Designing a minibinder against a putative phage abortive infection protein

A phenylalanine on a helix near the target's N-terminus stands out at this site, where it meets side chains from two helices of the binder. The target is a putative phage abortive infection protein from Enterobacteriaceae, possibly just one domain of it, and the binder has 90 residues.

Target sequence: MNREQKLSHYYRFVYNLLKFIDGSNLSDVHKKKYVNILRAQLSDYELLMLFYNGQSPKGKKFIFYFEKYSLLDNLPVNKLIFKIHVVFCEKSAWGDNDEALRYFPQTD

Starting binder: MSNEERLEIILKYFIELLSPKGKDKEAIDKIYDILKKFYKSIDIKDVFIEEILEDIKDLKENPKNKDDIIKYEILLLIAIVRVFFFLIFQ

Co-folded model of the target and the binder:
């Protein structure tokens, strides 16, 4: 299996796992708990890969889960190619990521 | 066993856990045992996998309801994604 095939399987695994959790009969509180467990084990490199994969035609289905579960909460903004790329997802994708939230308009 | 063979086996079990059909607790327990063997055999020490496997013990041994079986499956899937990542990037 070559590198492109391995990465394709990796993205499918993460996507289908999110889909499995989100589609389960668990409460929203429990769904968030298990998505948080998944998020906690993802390295900065993995989050970066998922973020930019989400900008592709095949990967943009990830954006729904980024935004629903705040999956980019721990993504270091200084590791983006350009910091303005933060606005490629809605504010909710970033959770309590204070560095990212600075790129979104504030309302009083 | 080669890393390619390990990747093929992990892919099979990931698909099986995602199946909407025919999973009883005995089948899930078999996947748990195989994952533990794979983790031990690849000689990687990873705190997240260790914690996930510890969290599974109560759900596996003392499930209170069907939700506990779903939680067990989810934790197994998370561990499988983690092991798959290590196998790709070694």
């Amino acid at each position: 299996m070559n590198r492109e095939q391995k990465l394709s399987h990796y993205y499918r695994f993460v996507y289908n796992l999110l889909k499995f959790i989100d589609g389960s009969n668990l409460s929203d509180v429990h769904k968030k708990k298990y998505v948080n467990i998944l998020r906690a084990q993802l390295s900065d490199y993995e989050l970066l890969m998922l973020f930019y994969n989400g900008q592709s035609p095949k990967g943009k289905k990830f954006i729904f889960y980024f935004e629903k579960y705040s999956l980019l909460d721990n993504l270091p903004v200084n590791k983006l190619i350009f910091k303005i790329h933060v606005v490629f997802c809605e504010k909710s994708a970033w959770g309590d990521n204070d560095e990212a939230l600075r790129y979104f308009p504030q309302t009083d | 066993m080669s890393n390619e063979e390990r990747l093929e086996i992990i892919l099979k079990y990931f698909i099986e856990l995602l199946s909407p059909k025919g999973k009883d607790k005995e089948a899930i327990d078999k996947i748990y045992d195989i994952l533990k063997k794979f983790y031990k055999s690849i000689d990687i020490k990873d705190v997240f996998i260790e914690e996930i496997l510890e969290d599974i013990k109560d759900l596996k041994e003392n499930p209170k309801n069907k939700d506990d079986i779903i939680k067990y499956e989810i934790l197994l899937l998370i561990a499988i994604v983690r092991v798959f990542f290590f196998l790709i990037f070694q």

All structures and effects on binding described here are computed, and none comes from an experiment.

That phenylalanine is the target's F13. It belongs to a largely hydrophobic surface that includes Y10, L17, F20, I21, Y34, I37 and L38, with polar residues such as K6, R12, Q41 and E46 around it. The binder lays helix 4 along this surface and helix 1 alongside, while helix 3 contributes F48. Each step makes replacements in the binder and is compared with the parent, meaning the best design so far.

1. The first variant combines V81I and F85S, and its predicted binding is stronger than the parent's. Both positions are on helix 4. V81 touches only target F13, whereas isoleucine, one carbon larger, also reaches V14 and L17. S85 largely gives up the phenylalanine's packing against target Y10 and E46, but binder F89 picks up both partners, and binder R82 loses its salt bridge to E46. Fuller hydrophobic packing at 81 is a plausible benefit, though the two effects cannot be separated. Both replacements carry forward.

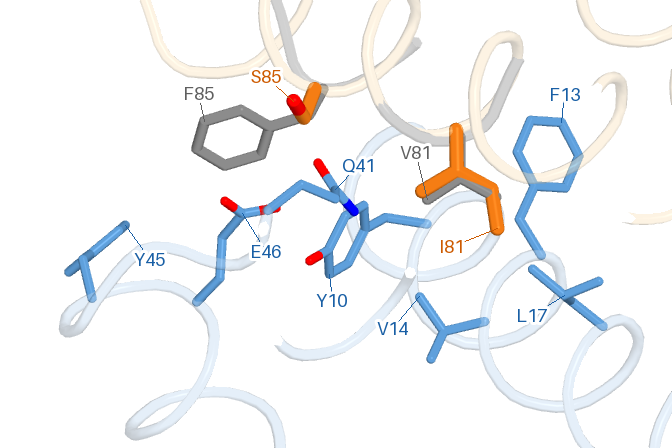
V81I and F85S with target Y10, F13, V14, L17 and E46; in the close-ups, old side chains are gray, new ones orange and target residues blue. Each close-up shows one of several predicted models, with close polar atoms joined by dashes; the discussion ignores those that don't recur across predictions.

2. With E4K and F48L, the modelled complex seems more loosely bound. On helix 1, E4 packs against target M1 and hydrogen bonds to its backbone, while lysine reverses the charge and finds no lasting partner. On helix 3, the smaller L48 keeps target Q41 but no longer reaches A40. Either loss could be responsible, and the parent stays.

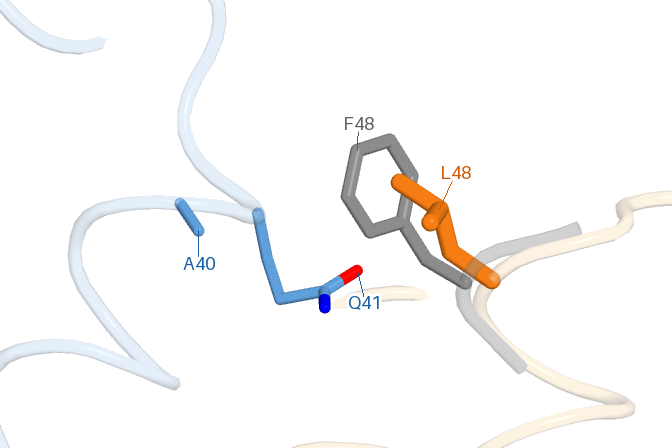
F48L beside target A40 and Q41.

3. After L77V, predicted binding moves sharply downward. In the middle of helix 4, leucine lies against both L17 and F20 of the target, but the shorter valine reaches only L17. Binder E4, L7 and F48 also lose packing against target M1, K6 and A40, respectively. The likely reading is that this hydrophobic patch needs leucine's reach, and valine's poorer fit to a helix may add to the cost. L77 stays.

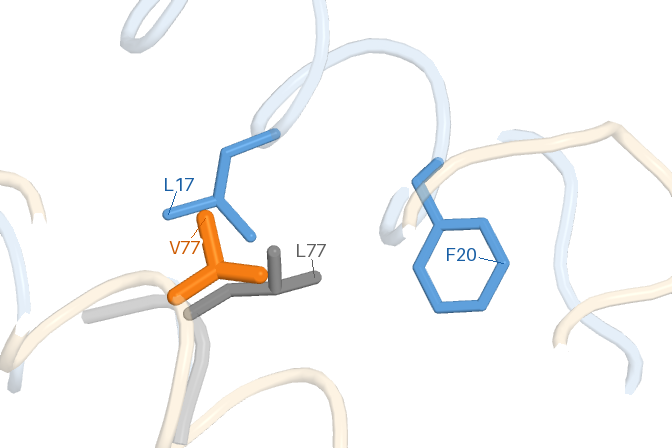
L77V with target L17 and F20.

4. For L7D, computed binding is essentially unaltered. The leucine on helix 1 rests against target K6, and aspartate makes no persistent contact, despite having the complementary charge. Contacts shuffle along the helix: binder E8 and K12 take over target M1 from E4, and I15 takes over target H9 from L11. This end of the interface appears able to compensate. The parent is kept.

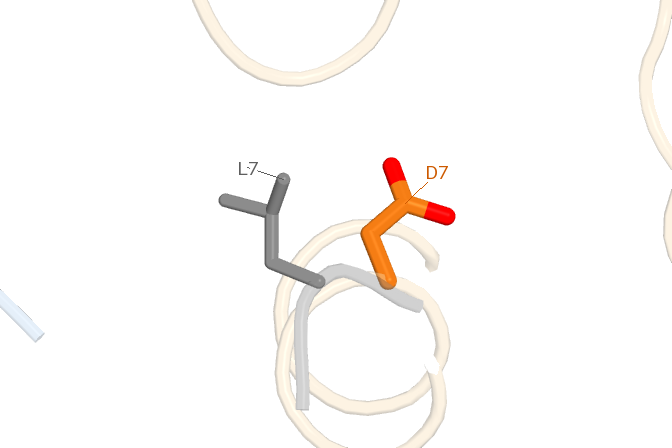
L7D, with the old binder laid onto the new pose and no target residue near enough to draw.

5. The next variant carries L75W and I88W, and its predicted binding is far weaker than the parent's. In the parent, these helix 4 residues pack against target Y34 and I37, and K6 and Y10, respectively. The variant cannot be placed on the target with confidence, so the tryptophans' contacts are unknown. Crowding by the large rings is a reasonable guess, but neither can be singled out. Both are dropped.

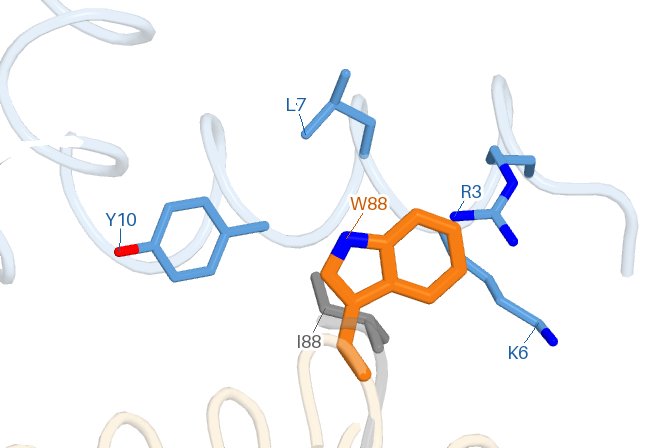
I88W with target R3, K6, L7 and Y10.

6. With L11I, the modelled complex seems more tightly bound. Leucine and isoleucine at this helix 1 position both pack against target H9 and F13. Moving the branch nearer the backbone changes the shape without changing the size, but the contacts do not explain the gain. This variant becomes the parent.

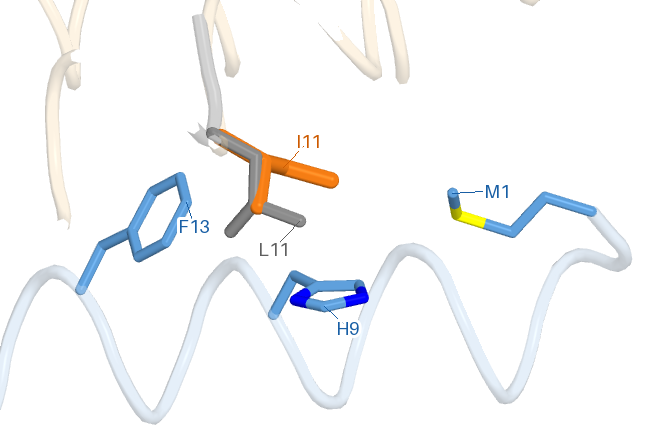
L11I with target M1, H9 and F13.

7. After D67N and I88D, predicted binding falls steeply. The two sit near opposite ends of helix 4. N67 keeps the aspartate's contact with target L26, while D88 keeps target K6 but loses Y10. Binder R82 also loses its packing and a hydrogen bond with target Q41, and E4 its packing with M1. Trading a hydrocarbon against the tyrosine ring for a carboxylate is the likelier culprit, though it is not tested alone. The parent stays.

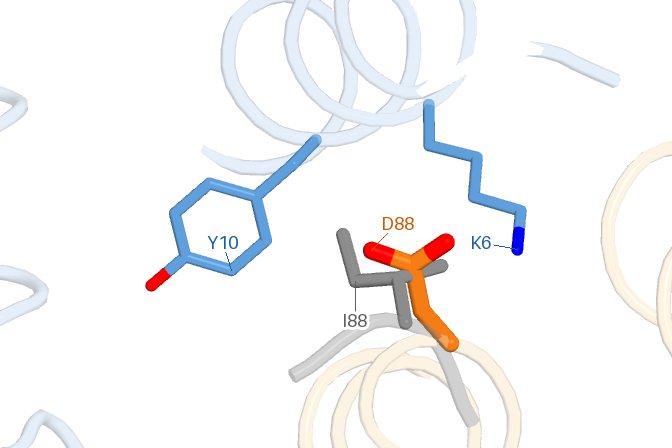
I88D beside target K6 and Y10.

8. Computed binding for I78L is about the same as the parent's. Either isomer packs from helix 4 against target L17, I37 and L38, and L78 adds a backbone hydrogen bond to Q41. Binder F14 gains target N16, while L75 loses I37 and R82 loses a hydrogen bond to Q41. The patch seems to accept either branching pattern, and I78 is retained.

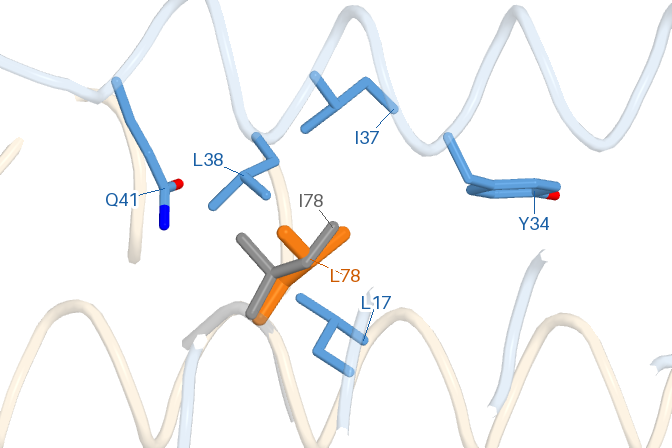
I78L among target L17, Y34, I37, L38 and Q41.

9. The I11N variant has predicted binding on par with the parent's. Asparagine still lies against target F13 and swaps the packing on H9 for a hydrogen bond, which may offset the lost hydrophobic surface. Since it matches isoleucine, which outdoes leucine, hydrophobicity alone cannot account for the preferences here. I11 stays.

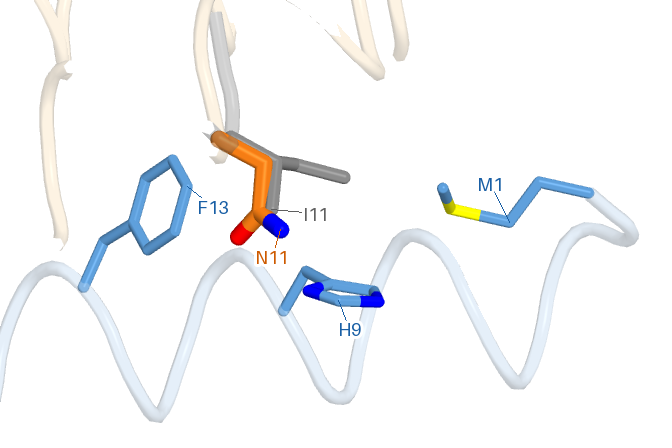
I11N with target M1, H9 and F13.

10. With I10V and R82M, the modelled complex seems just as tightly bound. I10 on helix 1 only grazes target F13, and valine has no regular contact. On helix 4, methionine preserves the arginine's packing against target Q41 but gives up its hydrogen bonds, while binder S85 gains one to target E46. Those arginine bonds appear replaceable, at least in this combination. Neither replacement is kept.

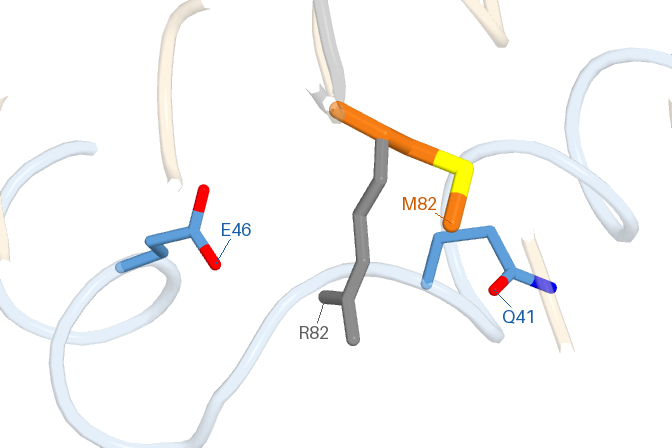
R82M near target Q41 and E46.

11. After I15D and L59I, predicted binding moves upward. I15 on helix 1 has no consistent partner, whereas aspartate forms a salt bridge with target R12. Position 59 on helix 3 makes no steady contact with the target as either residue. The new charge pair is the natural explanation, although an indirect contribution from I59 cannot be excluded. Both enter the parent.

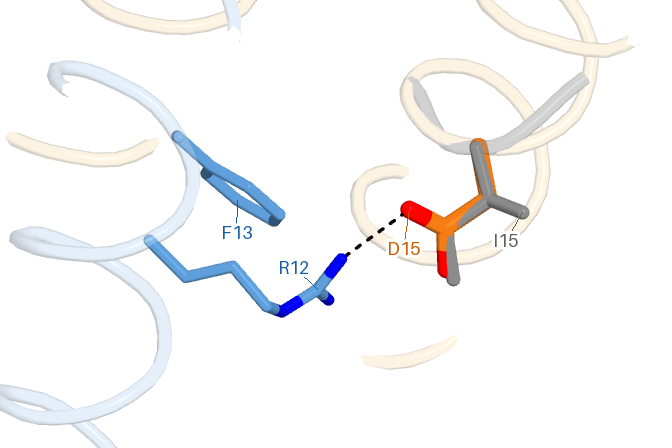
I15D with target R12 and F13.

12. For F84Y, the computation gives little change in binding. The ring on helix 4 still packs against target H9, Y10 and F13, and the added hydroxyl allows a hydrogen bond to the backbone of K6. Binder F48 also regains target A40. The new bond may only repay the cost of taking the hydroxyl out of water. F84 stays.

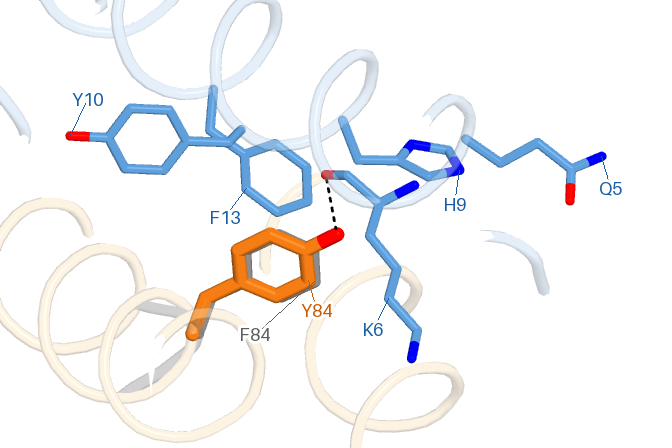
F84Y with target Q5, K6, H9, Y10 and F13.

13. The variant with D67W and R82N is predicted to bind more weakly than the parent. W67 contacts target N25 instead of L26. The short N82 hydrogen bonds to target Q41 but loses the packing that both arginine and methionine provide. Among other shifts, binder E73 leaves target F20, and E4 trades M1 for a salt bridge with K6. Lost packing at either replaced position could explain the decline, and both replacements are discarded.

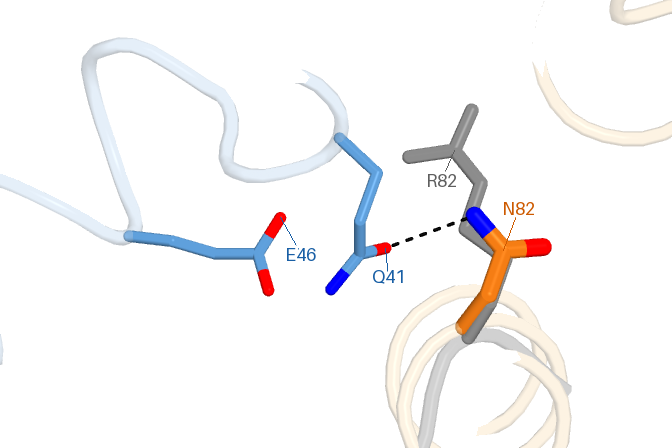
R82N near target Q41 and E46.

14. With L75M, the modelled complex seems about as tightly bound as before. In the current parent, this helix 4 leucine touches only target Y34, and the longer, flexible methionine reaches I37 too. The added contact brings no evident benefit, suggesting that either medium-sized hydrophobic residue suffices. L75 is retained.

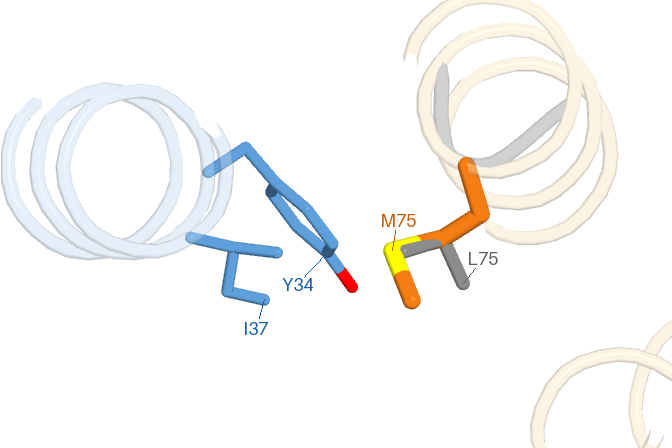
L75M beside target Y34 and I37.

15. After I70L, predicted binding moves neither up nor down. Leucine, early in helix 4, keeps the contact with target L26 and adds F20. Binder F48, I52 and I78 also gain contacts with target A40, I37 and Q41, respectively. Why these additions bring no gain is unclear from the contacts. The parent stays.

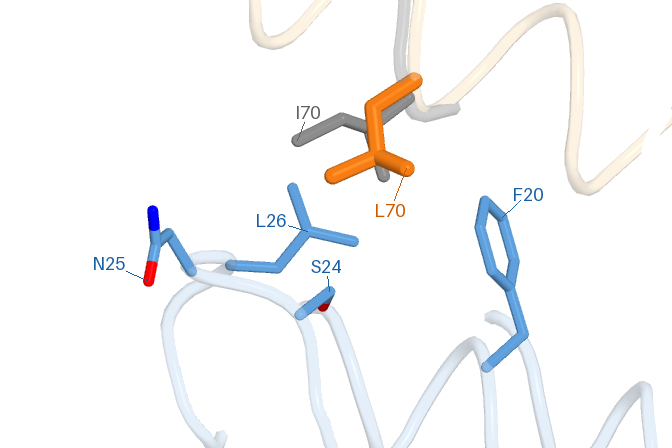
I70L with target F20, S24, N25 and L26.

16. Computed binding for I10H is roughly unchanged. Histidine, like isoleucine, only brushes target F13 from helix 1, while binder F14 gains target N16 and S85 packs against Y10. Together with the valine tried earlier, this suggests that position 10 lies at a tolerant margin of the interface. I10 is kept.

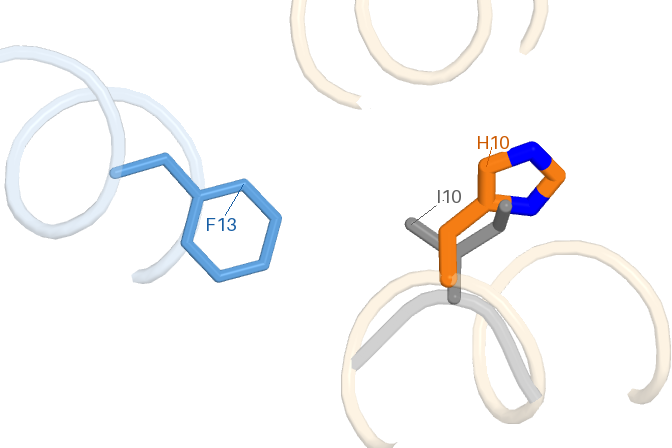
I10H near target F13.

17. This variant pairs I74H with S85P, and its predicted binding is far weaker than the parent's. H74 keeps the isoleucine's partners, target F20, I21 and Y34, and adds L26, which binder D67 and K71 both lose. P85 packs against target Y10 and E46, which serine hardly reaches. The added contacts may hide two chemical costs: a polar ring in a hydrophobic cluster, and a proline that interrupts the backbone hydrogen bonding of helix 4. Their shares cannot be separated, and neither is kept.

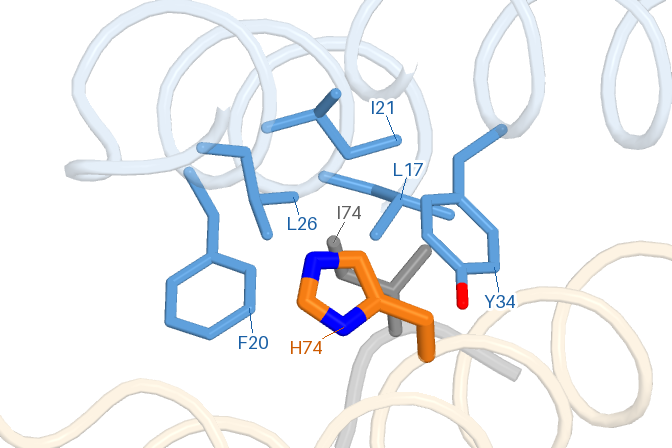
I74H among target L17, F20, I21, L26 and Y34.

The best design is the one from step 11, carrying L11I, I15D, L59I, V81I and F85S. Its modelled interface is confident, and its predicted binding is far stronger than that of the starting binder.

Final binder: MSNEERLEIIIKYFDELLSPKGKDKEAIDKIYDILKKFYKSIDIKDVFIEEILEDIKDIKENPKNKDDIIKYEILLLIAIIRVFSFLIFQ

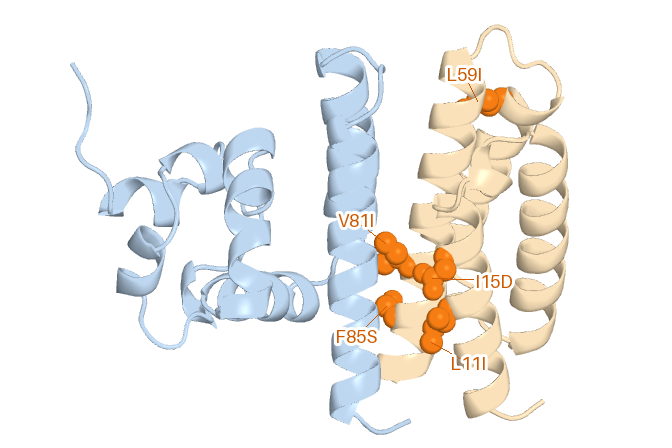
The whole final complex, with the target pale blue, the binder pale orange and side chains that differ from the start as orange spheres.

For this target, the predictions favor an unbroken helix 4 presenting medium-sized aliphatic side chains to the hydrophobic surface. The clearest case is binder L77, which spans target L17 and F20. Around it, I74 meets target F20, I21 and Y34, and I81 covers F13, V14 and L17. Isoleucine or leucine serves at 70 and 78, and leucine or methionine at 75. Toward the helix's end, the favored arrangement has phenylalanine or tyrosine at 84, I88 against target Y10, and F89 beside a small residue at 85. A long side chain at 82 maintains packing against target Q41.

On helix 1, the predictions prefer isoleucine to leucine at 11, with asparagine doing about as well, and appear to favor an aspartate at 15 facing target R12. Positions 7 and 10 tolerate the changes tried.

They argue against shortening L77 and, less certainly because these replacements come in pairs, against tryptophan at 67, 75 or 88, histidine at 74, asparagine at 82, proline at 85, aspartate at 88, and E4K together with F48L. Extra contacts alone often leave predicted binding unchanged, so what seems to count is matching each side chain's reach and polarity to the surface it faces.